Side-chain chemistry at a nanobody interface with HipB

A binder that covers a mixed polar and nonpolar surface must bury hydrocarbon while replacing the hydrogen bonds that polar groups would otherwise make with water. The site examined on HipB, a toxin-antitoxin transcriptional regulator from Campylobacterales, posed this problem, with leucines and aromatic rings lying among asparagines, serines and lysine. All structures and mutational effects described here were inferred from computational predictions, and none was measured.

The target sequence was: MAKKIKPTEYPTSDLELTAEYLGKFIRAKRTNSNLTSHQTALLCNVPVDVITKLENNSGGVTLDSFLKVINGLSINIELTRDNK

The starting nanobody was: QVQLQESGGGLVQAGGSLRLSCTTSGFTTSDADGSWFRQAPGEEREFVGAIKAEGGSTYYADSVKGRFTISRDNAKNTFYLQMNSLKTEDTAVYYCAAYPVGRYYISRRGFGMYWGQGTQVTVSS

Predicted structure:
Amino acid sequence: MAKKIKPTEYPTSDLELTAEYLGKFIRAKRTNSNLTSHQTALLCNVPVDVITKLENNSGGVTLDSFLKVINGLSINIELTRDNK
Amino acid sequence: QVQLQESGGGLVQAGGSLRLSCTTSGFTTSDADGSWFRQAPGEEREFVGAIKAEGGSTYYADSVKGRFTISRDNAKNTFYLQMNSLKTEDTAVYYCAAYPVGRYYISRRGFGMYWGQGTQVTVSS
Repeated sequence: MAKKIKPTEYPTSDLELTAEYLGKFIRAKRTNSNLTSHQTALLCNVPVDVITKLENNSGGVTLDSFLKVINGLSINIELTRDNK
Repeated sequence: QVQLQESGGGLVQAGGSLRLSCTTSGFTTSDADGSWFRQAPGEEREFVGAIKAEGGSTYYADSVKGRFTISRDNAKNTFYLQMNSLKTEDTAVYYCAAYPVGRYYISRRGFGMYWGQGTQVTVSS
């Protein structure tokens, strides 16, 4: 087995959906998967700085790159209509 | 309980072929993204390739593109890695891994990727 990555906690479910929330979620999914940032970049087919920028909420990530990351990490985002 | 178990590793001559299997339990391969990684001694684990649950599209690391093919048989809950034109640098422990879709949709239990135990592939010159 590869060297263990220290897992981070998923952000709590009561937080507003923000870029910071998503960055923490991506980091949690990655670290709980025992993946380095570089391994995640290859899995998601993006440059490694995309992973770093998303996780740190540093900006400069295109929507296409973001979508590749959530797809590669199998993160499921549901959009619902505001009709209760 | 979720488990992944690799099989089919062994010793093969350079230029040869080998097919690895990854049998899953606790989820179905039709509802999971699958992937293969490998690790040679003293090196970082390396991404090999992946297969998406939806649509079944595959993609590969440049080092194996054109030589390796990932597939699955959902009736057998098994992912496969077909390795052709093997080189000595392909020698490694090969791991399958999976993200079961929907089962780990944002929840307190949606932790991460499930990993197999690994199977040794040795390519001799």

Residues were numbered sequentially along each chain, without an antibody numbering scheme. Each design was made from the current lead, initially the starting nanobody, and compared with it. All mutations were in the binder.

The first design changed Thr29 to Val in CDR1 and Ile106 to Ser in CDR3. Thr29 had no persistent partner, whereas Ile106 rested against target Phe25. The pair was predicted to be very harmful, and no reliable binding pose emerged. Loss of nonpolar contact may have contributed, but neither mutation could be blamed individually.

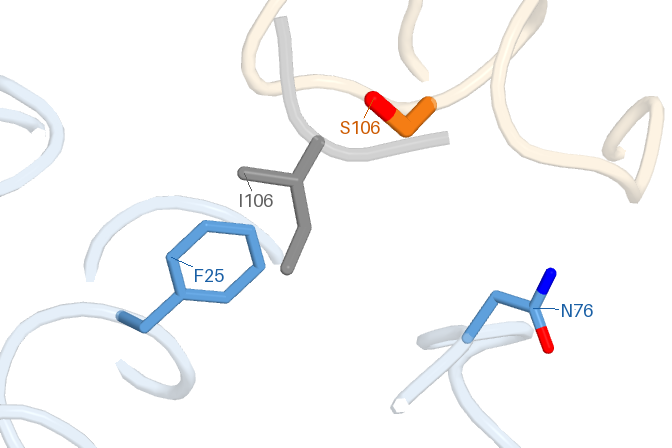
Ile106 to Ser is overlaid on the earlier pose near target Phe25 and Asn76, with the old side chain gray, the new one orange and target residues blue. Here and below, any dashes link polar atoms that lie close in one sampled model; the discussion ignores those that don't recur across predictions.

The next design combined Tyr59 to Ile in CDR2 with Val101 to Thr in CDR3. Tyr59 lay against target Leu43 and hydrogen-bonded to its backbone, while Val101 grazed target Ser74. The predicted harm was large. The complex could not be modelled with confidence, perhaps because isoleucine lacked the ring's reach, although the threonine might also have mattered.

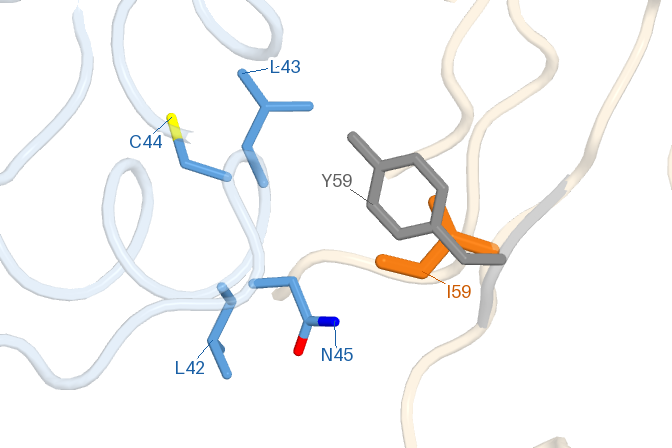
Tyr59 to Ile is overlaid on the earlier pose beside target Leu42, Leu43, Cys44 and Asn45.

Lys52 to Thr in CDR2 was then paired with Tyr105 to Asn in CDR3. The lysine hydrogen-bonded to the backbone and side chain of target Asn71, and the tyrosine leaned on target Asn76 and Glu78. This too was predicted to be severely harmful, leaving no dependable pose. Either shorter side chain may have fallen short of its former partners.

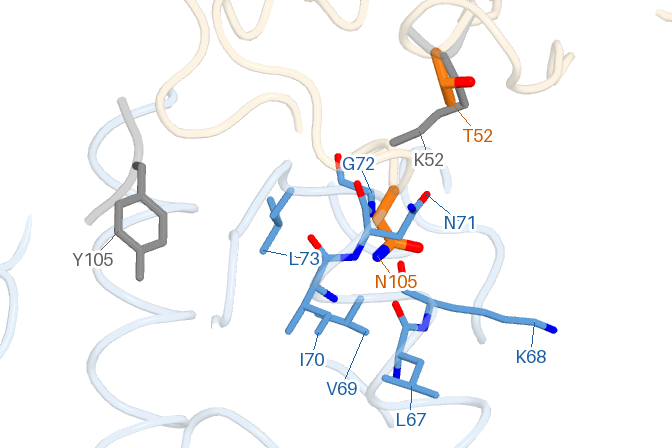
Tyr105 to Asn and Lys52 to Thr are overlaid on the earlier pose with target Leu67 through Leu73.

Another design introduced Asp33 to Met in CDR1 and Gly112 to Gln in CDR3. Asp33 lightly touched target Asn71 and Ser74, as Gly112 did target Tyr10, Lys29, Asn32 and Ser33. The combination was strongly harmful in the prediction, and the binder's placement became uncertain. Added bulk at either position could have crowded the interface.

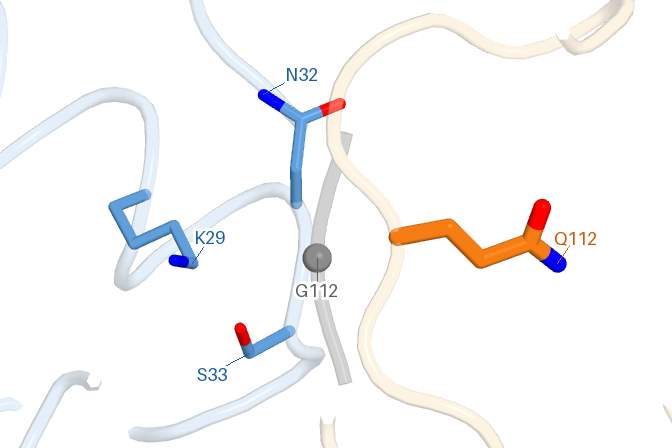
Gly112 to Gln is overlaid on the earlier pose near target Lys29, Asn32 and Ser33.

Tyr99 to Arg was made alone. This CDR3 tyrosine sat against target Lys29, Ser33, Leu73 and Ser74 and hydrogen-bonded to Ser33. Its replacement was predicted to be very harmful. No trustworthy pose remained, but repulsion between arginine and target Lys29 was a plausible cause.

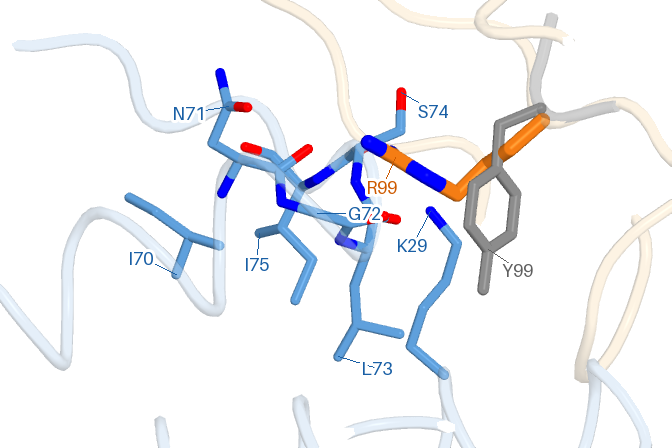
Tyr99 to Arg is overlaid on the earlier pose with target Lys29 and Ile70 through Ile75.

The following design joined Tyr59 to Phe with Tyr99 to Asp, altering the tyrosines that contacted target Leu43 and Lys29, respectively. It was predicted to be helpful and became the current lead. Asp99 formed a salt bridge with target Lys29 and lay against Ser74, while Phe59, lacking the hydroxyl, now met target Asn45. Elsewhere, binder Asp33 gained a hydrogen bond to target Ser74, and binder Met113 reached target Leu35. The contrast with arginine suggested that charge complementarity mattered at position 99, although the contribution of Phe59 was not separated.

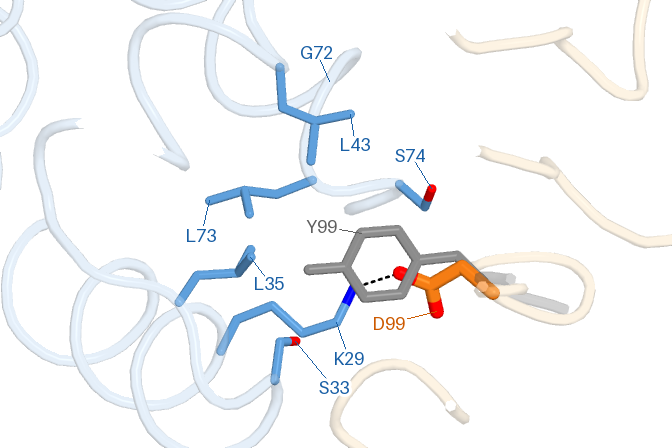
Tyr99 to Asp is shown among target residues including Lys29, Ser33, Leu73 and Ser74.

Ile106 to Ser was next made alone in this lead, where the isoleucine only brushed target Ser13. The prediction was that it helped, and it was carried forward. Ser106 held no lasting target contact, so contacts did not explain the gain. The earlier result with this mutation could have reflected either the accompanying Val29 or the different setting, in which Ile106 still met target Phe25.

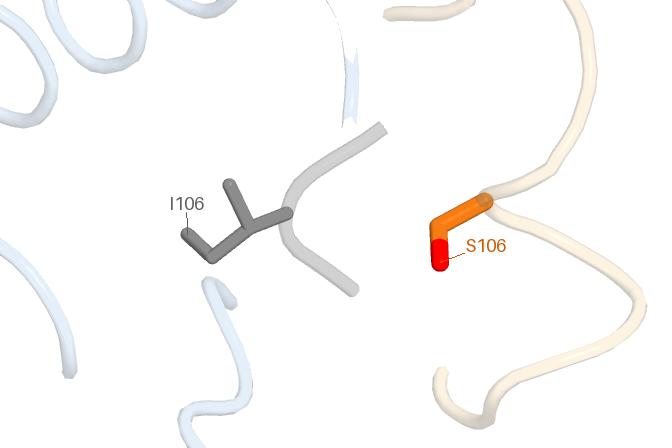
Ile106 to Ser is shown with the old binder overlaid on the new pose and no target residue near enough to draw.

Arg109 to Asn replaced a CDR3 residue with no stable target partner. It was predicted to be harmless but offered no advantage, and the lead was retained. Asn109 also stayed clear of the target, while binder Arg103 came near the similarly charged target Lys29.

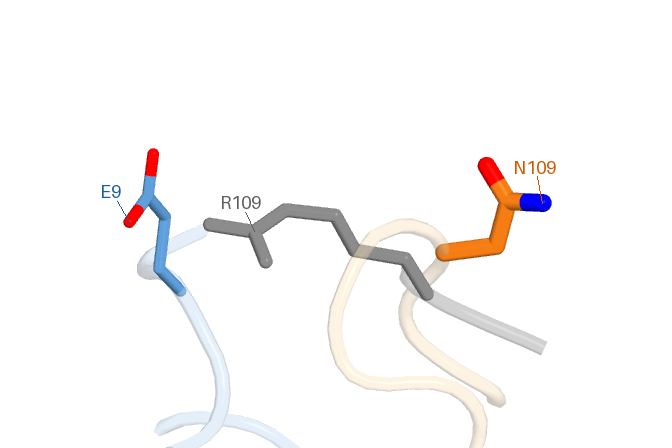
Arg109 to Asn is shown with target Glu9.

Arg103 to Lys altered a CDR3 residue that formed a salt bridge with target Glu78. The predicted effect was neutral, and arginine was kept. Lys103 had no consistent target contact, suggesting that the bridge contributed little, as is common for ion pairs exposed to water.

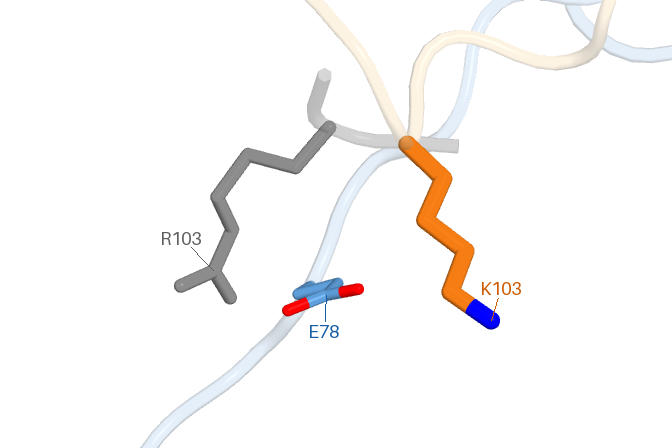
Arg103 to Lys is shown with target Glu78.

Val101 to His was combined with Gly112 to Leu. In the lead, Val101 skimmed target Ser74 and Asn76, and Gly112 just reached target Lys29, Asn32 and Ser33. Together the mutations were predicted to do great harm. His101 grazed target Asn76 and Leu112 pressed against Asn32, while binder Gln39 gained contacts with target Met1 and Ala2, and binder Phe59 with target Leu43. These additions did not explain the loss. The loop may have needed glycine's small size or flexibility, or may have accommodated histidine poorly.

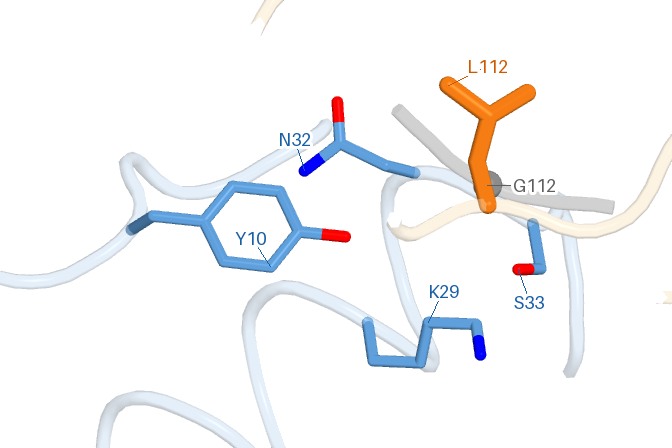
Gly112 to Leu is shown with target Tyr10, Lys29, Asn32 and Ser33.

Gly102 to Leu changed another CDR3 glycine, which made glancing contact with target Asn76. It appeared harmless in the prediction, without displacing the lead. Leu102 touched the same residue just as lightly, and binder Gln39 gained a hydrogen bond to the backbone of target Ala2. There seemed to be room for bulk here, but little for it to bury.

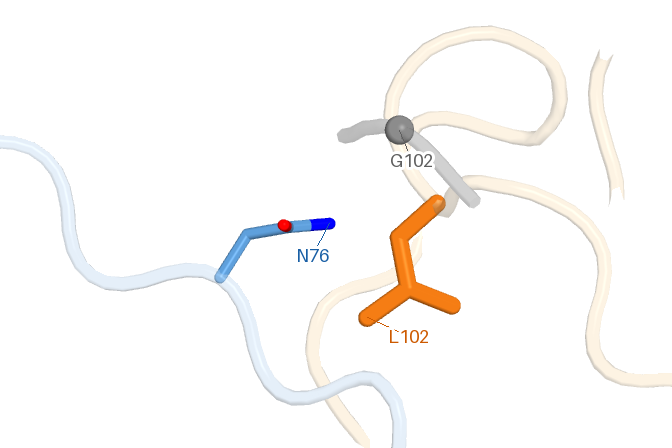
Gly102 to Leu is shown beside target Asn76.

Phe111 to Tyr modified a CDR3 residue whose backbone hydrogen-bonded to target Tyr10. Essentially no change was predicted, so the lead stood. Tyr111 preserved that bond, and its hydroxyl apparently found no useful partner.

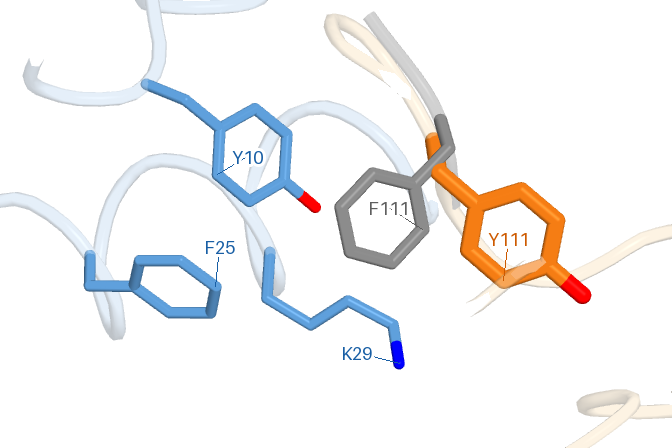
Phe111 to Tyr is shown with target Tyr10, Phe25 and Lys29.

Phe111 to Trp placed a larger ring on the same backbone link to target Tyr10. This was also predicted to be harmless and was not adopted. Trp111 kept the bond and settled against target Tyr10, Phe25 and Lys29, while binder Asp99 gained a hydrogen bond to target Ser74. The cost of fitting the indole may have offset the added contact.

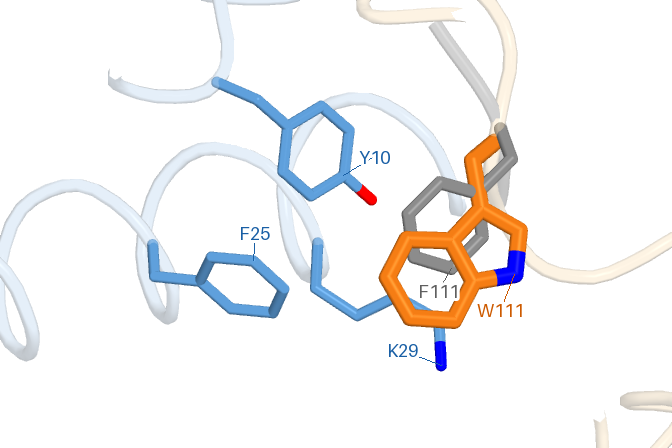
Phe111 to Trp is shown with target Tyr10, Phe25 and Lys29.

Lys52 to Ser was paired with Gly110 to Asp in CDR3. Lys52 donated a hydrogen bond to the backbone of target Asn71, and Gly110 lay at the fringe of target Tyr10 and Asn32. A severely harmful effect was predicted, with no reliable pose. Serine may have been too short to keep the bond, or aspartate may have disturbed the loop.

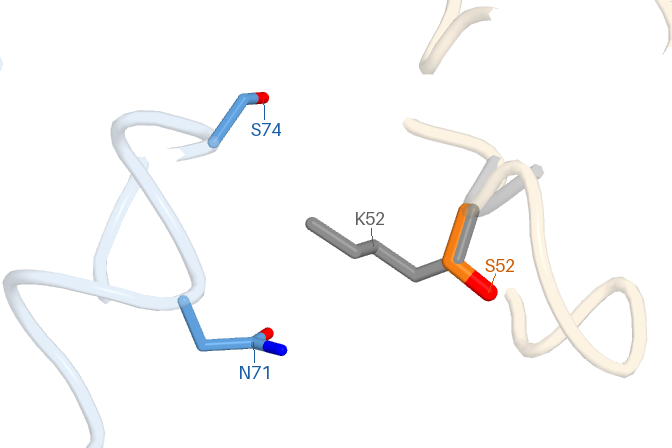
Lys52 to Ser is overlaid on the earlier pose near target Asn71 and Ser74.

Arg109 to Gln and Phe111 to Leu were then made together, the arginine having no steady partner and the phenylalanine its backbone bond to target Tyr10. Predicted to be helpful, both entered the current lead. Gln109 remained unengaged and Leu111 kept the bond. Binder Tyr105 gained a hydrogen bond to target Lys29, although binder Arg103 also approached that positive charge. The loop may have settled more favorably, but neither mutation could be credited alone.

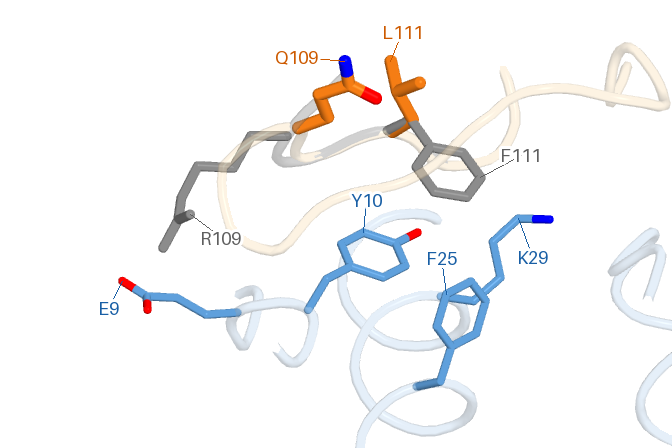
Phe111 to Leu and Arg109 to Gln are shown with target Glu9, Tyr10, Phe25 and Lys29.

A further design carried Asp33 to Asn and Gly110 to Thr. Asp33 hydrogen-bonded to target Ser74, whereas Gly110 now had no regular contact. The pair was predicted to be neutral and was not retained. Asn33 kept the bond and added one to the backbone of target Asn71, which binder Lys52 released, so one donor may have substituted for another. Thr110 stayed off the target, and the backbone of binder Asp99 gained a bond to target Ser74.

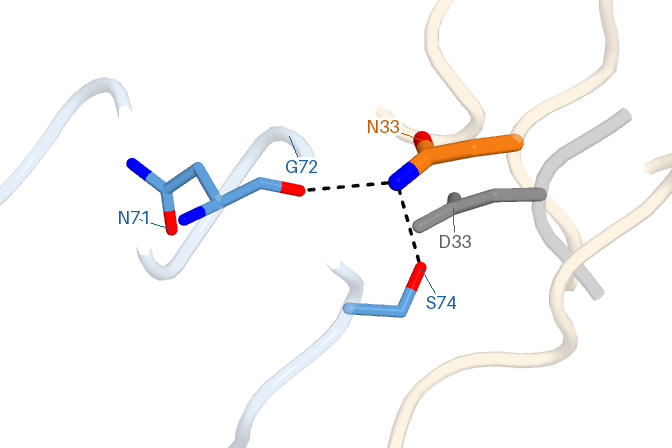
Asp33 to Asn is shown with target Asn71, Gly72 and Ser74.

Leu111 to Ile moved the side-chain branch on the residue whose backbone bonded to target Tyr10. The mutation was harmless by prediction and left the lead unchanged. Ile111 kept the bond and also lay against Tyr10, while binder Phe59 shifted from target Asn45 to Leu43. Either isomer seemed to fit.

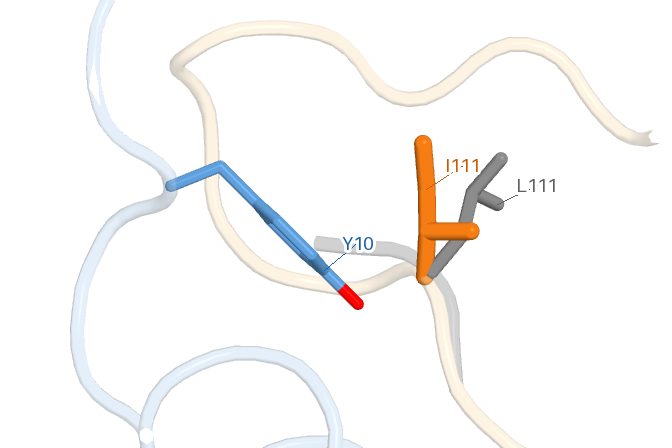
Leu111 to Ile is shown beside target Tyr10.

The best design overall therefore carried Tyr59 to Phe, Tyr99 to Asp, Ile106 to Ser, Arg109 to Gln and Phe111 to Leu. It was predicted to be far better than the start, with a confidently modelled interface.

Its sequence was: QVQLQESGGGLVQAGGSLRLSCTTSGFTTSDADGSWFRQAPGEEREFVGAIKAEGGSTFYADSVKGRFTISRDNAKNTFYLQMNSLKTEDTAVYYCAADPVGRYYSSRQGLGMYWGQGTQVTVSS

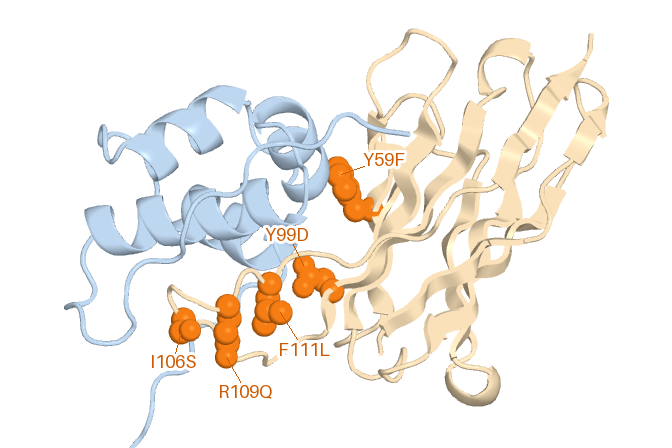
The whole final complex is shown with the target pale blue, the binder pale orange and side chains differing from the start as orange spheres.

Taken together, the predictions favored a binder that covered the target's leucines and complemented the polar groups around them. Binder Phe37, Met113 and Trp115 covered target Leu35, binder Phe47 met target Leu42 and Leu43, and binder Arg45 hydrogen-bonded to target Asn34 and Gln39, although none of these positions was varied. Target Lys29 was best matched by an acidic residue at binder position 99, with binder Tyr105 alongside. The favored designs also had an aromatic ring at binder position 59 and polar side chains at 33 and 52 that reached target Ser74 and Asn71. Position 111 bonded through its backbone and accepted several aromatic or aliphatic side chains, while serine suited 106 and a neutral amide was acceptable at 109.

The clearest feature to avoid was arginine at binder position 99. The predictions also disfavored designs that enlarged Gly112, shortened Lys52 or replaced Val101, though those mutations occurred only in pairs. Extra contact alone did not reliably improve predicted binding.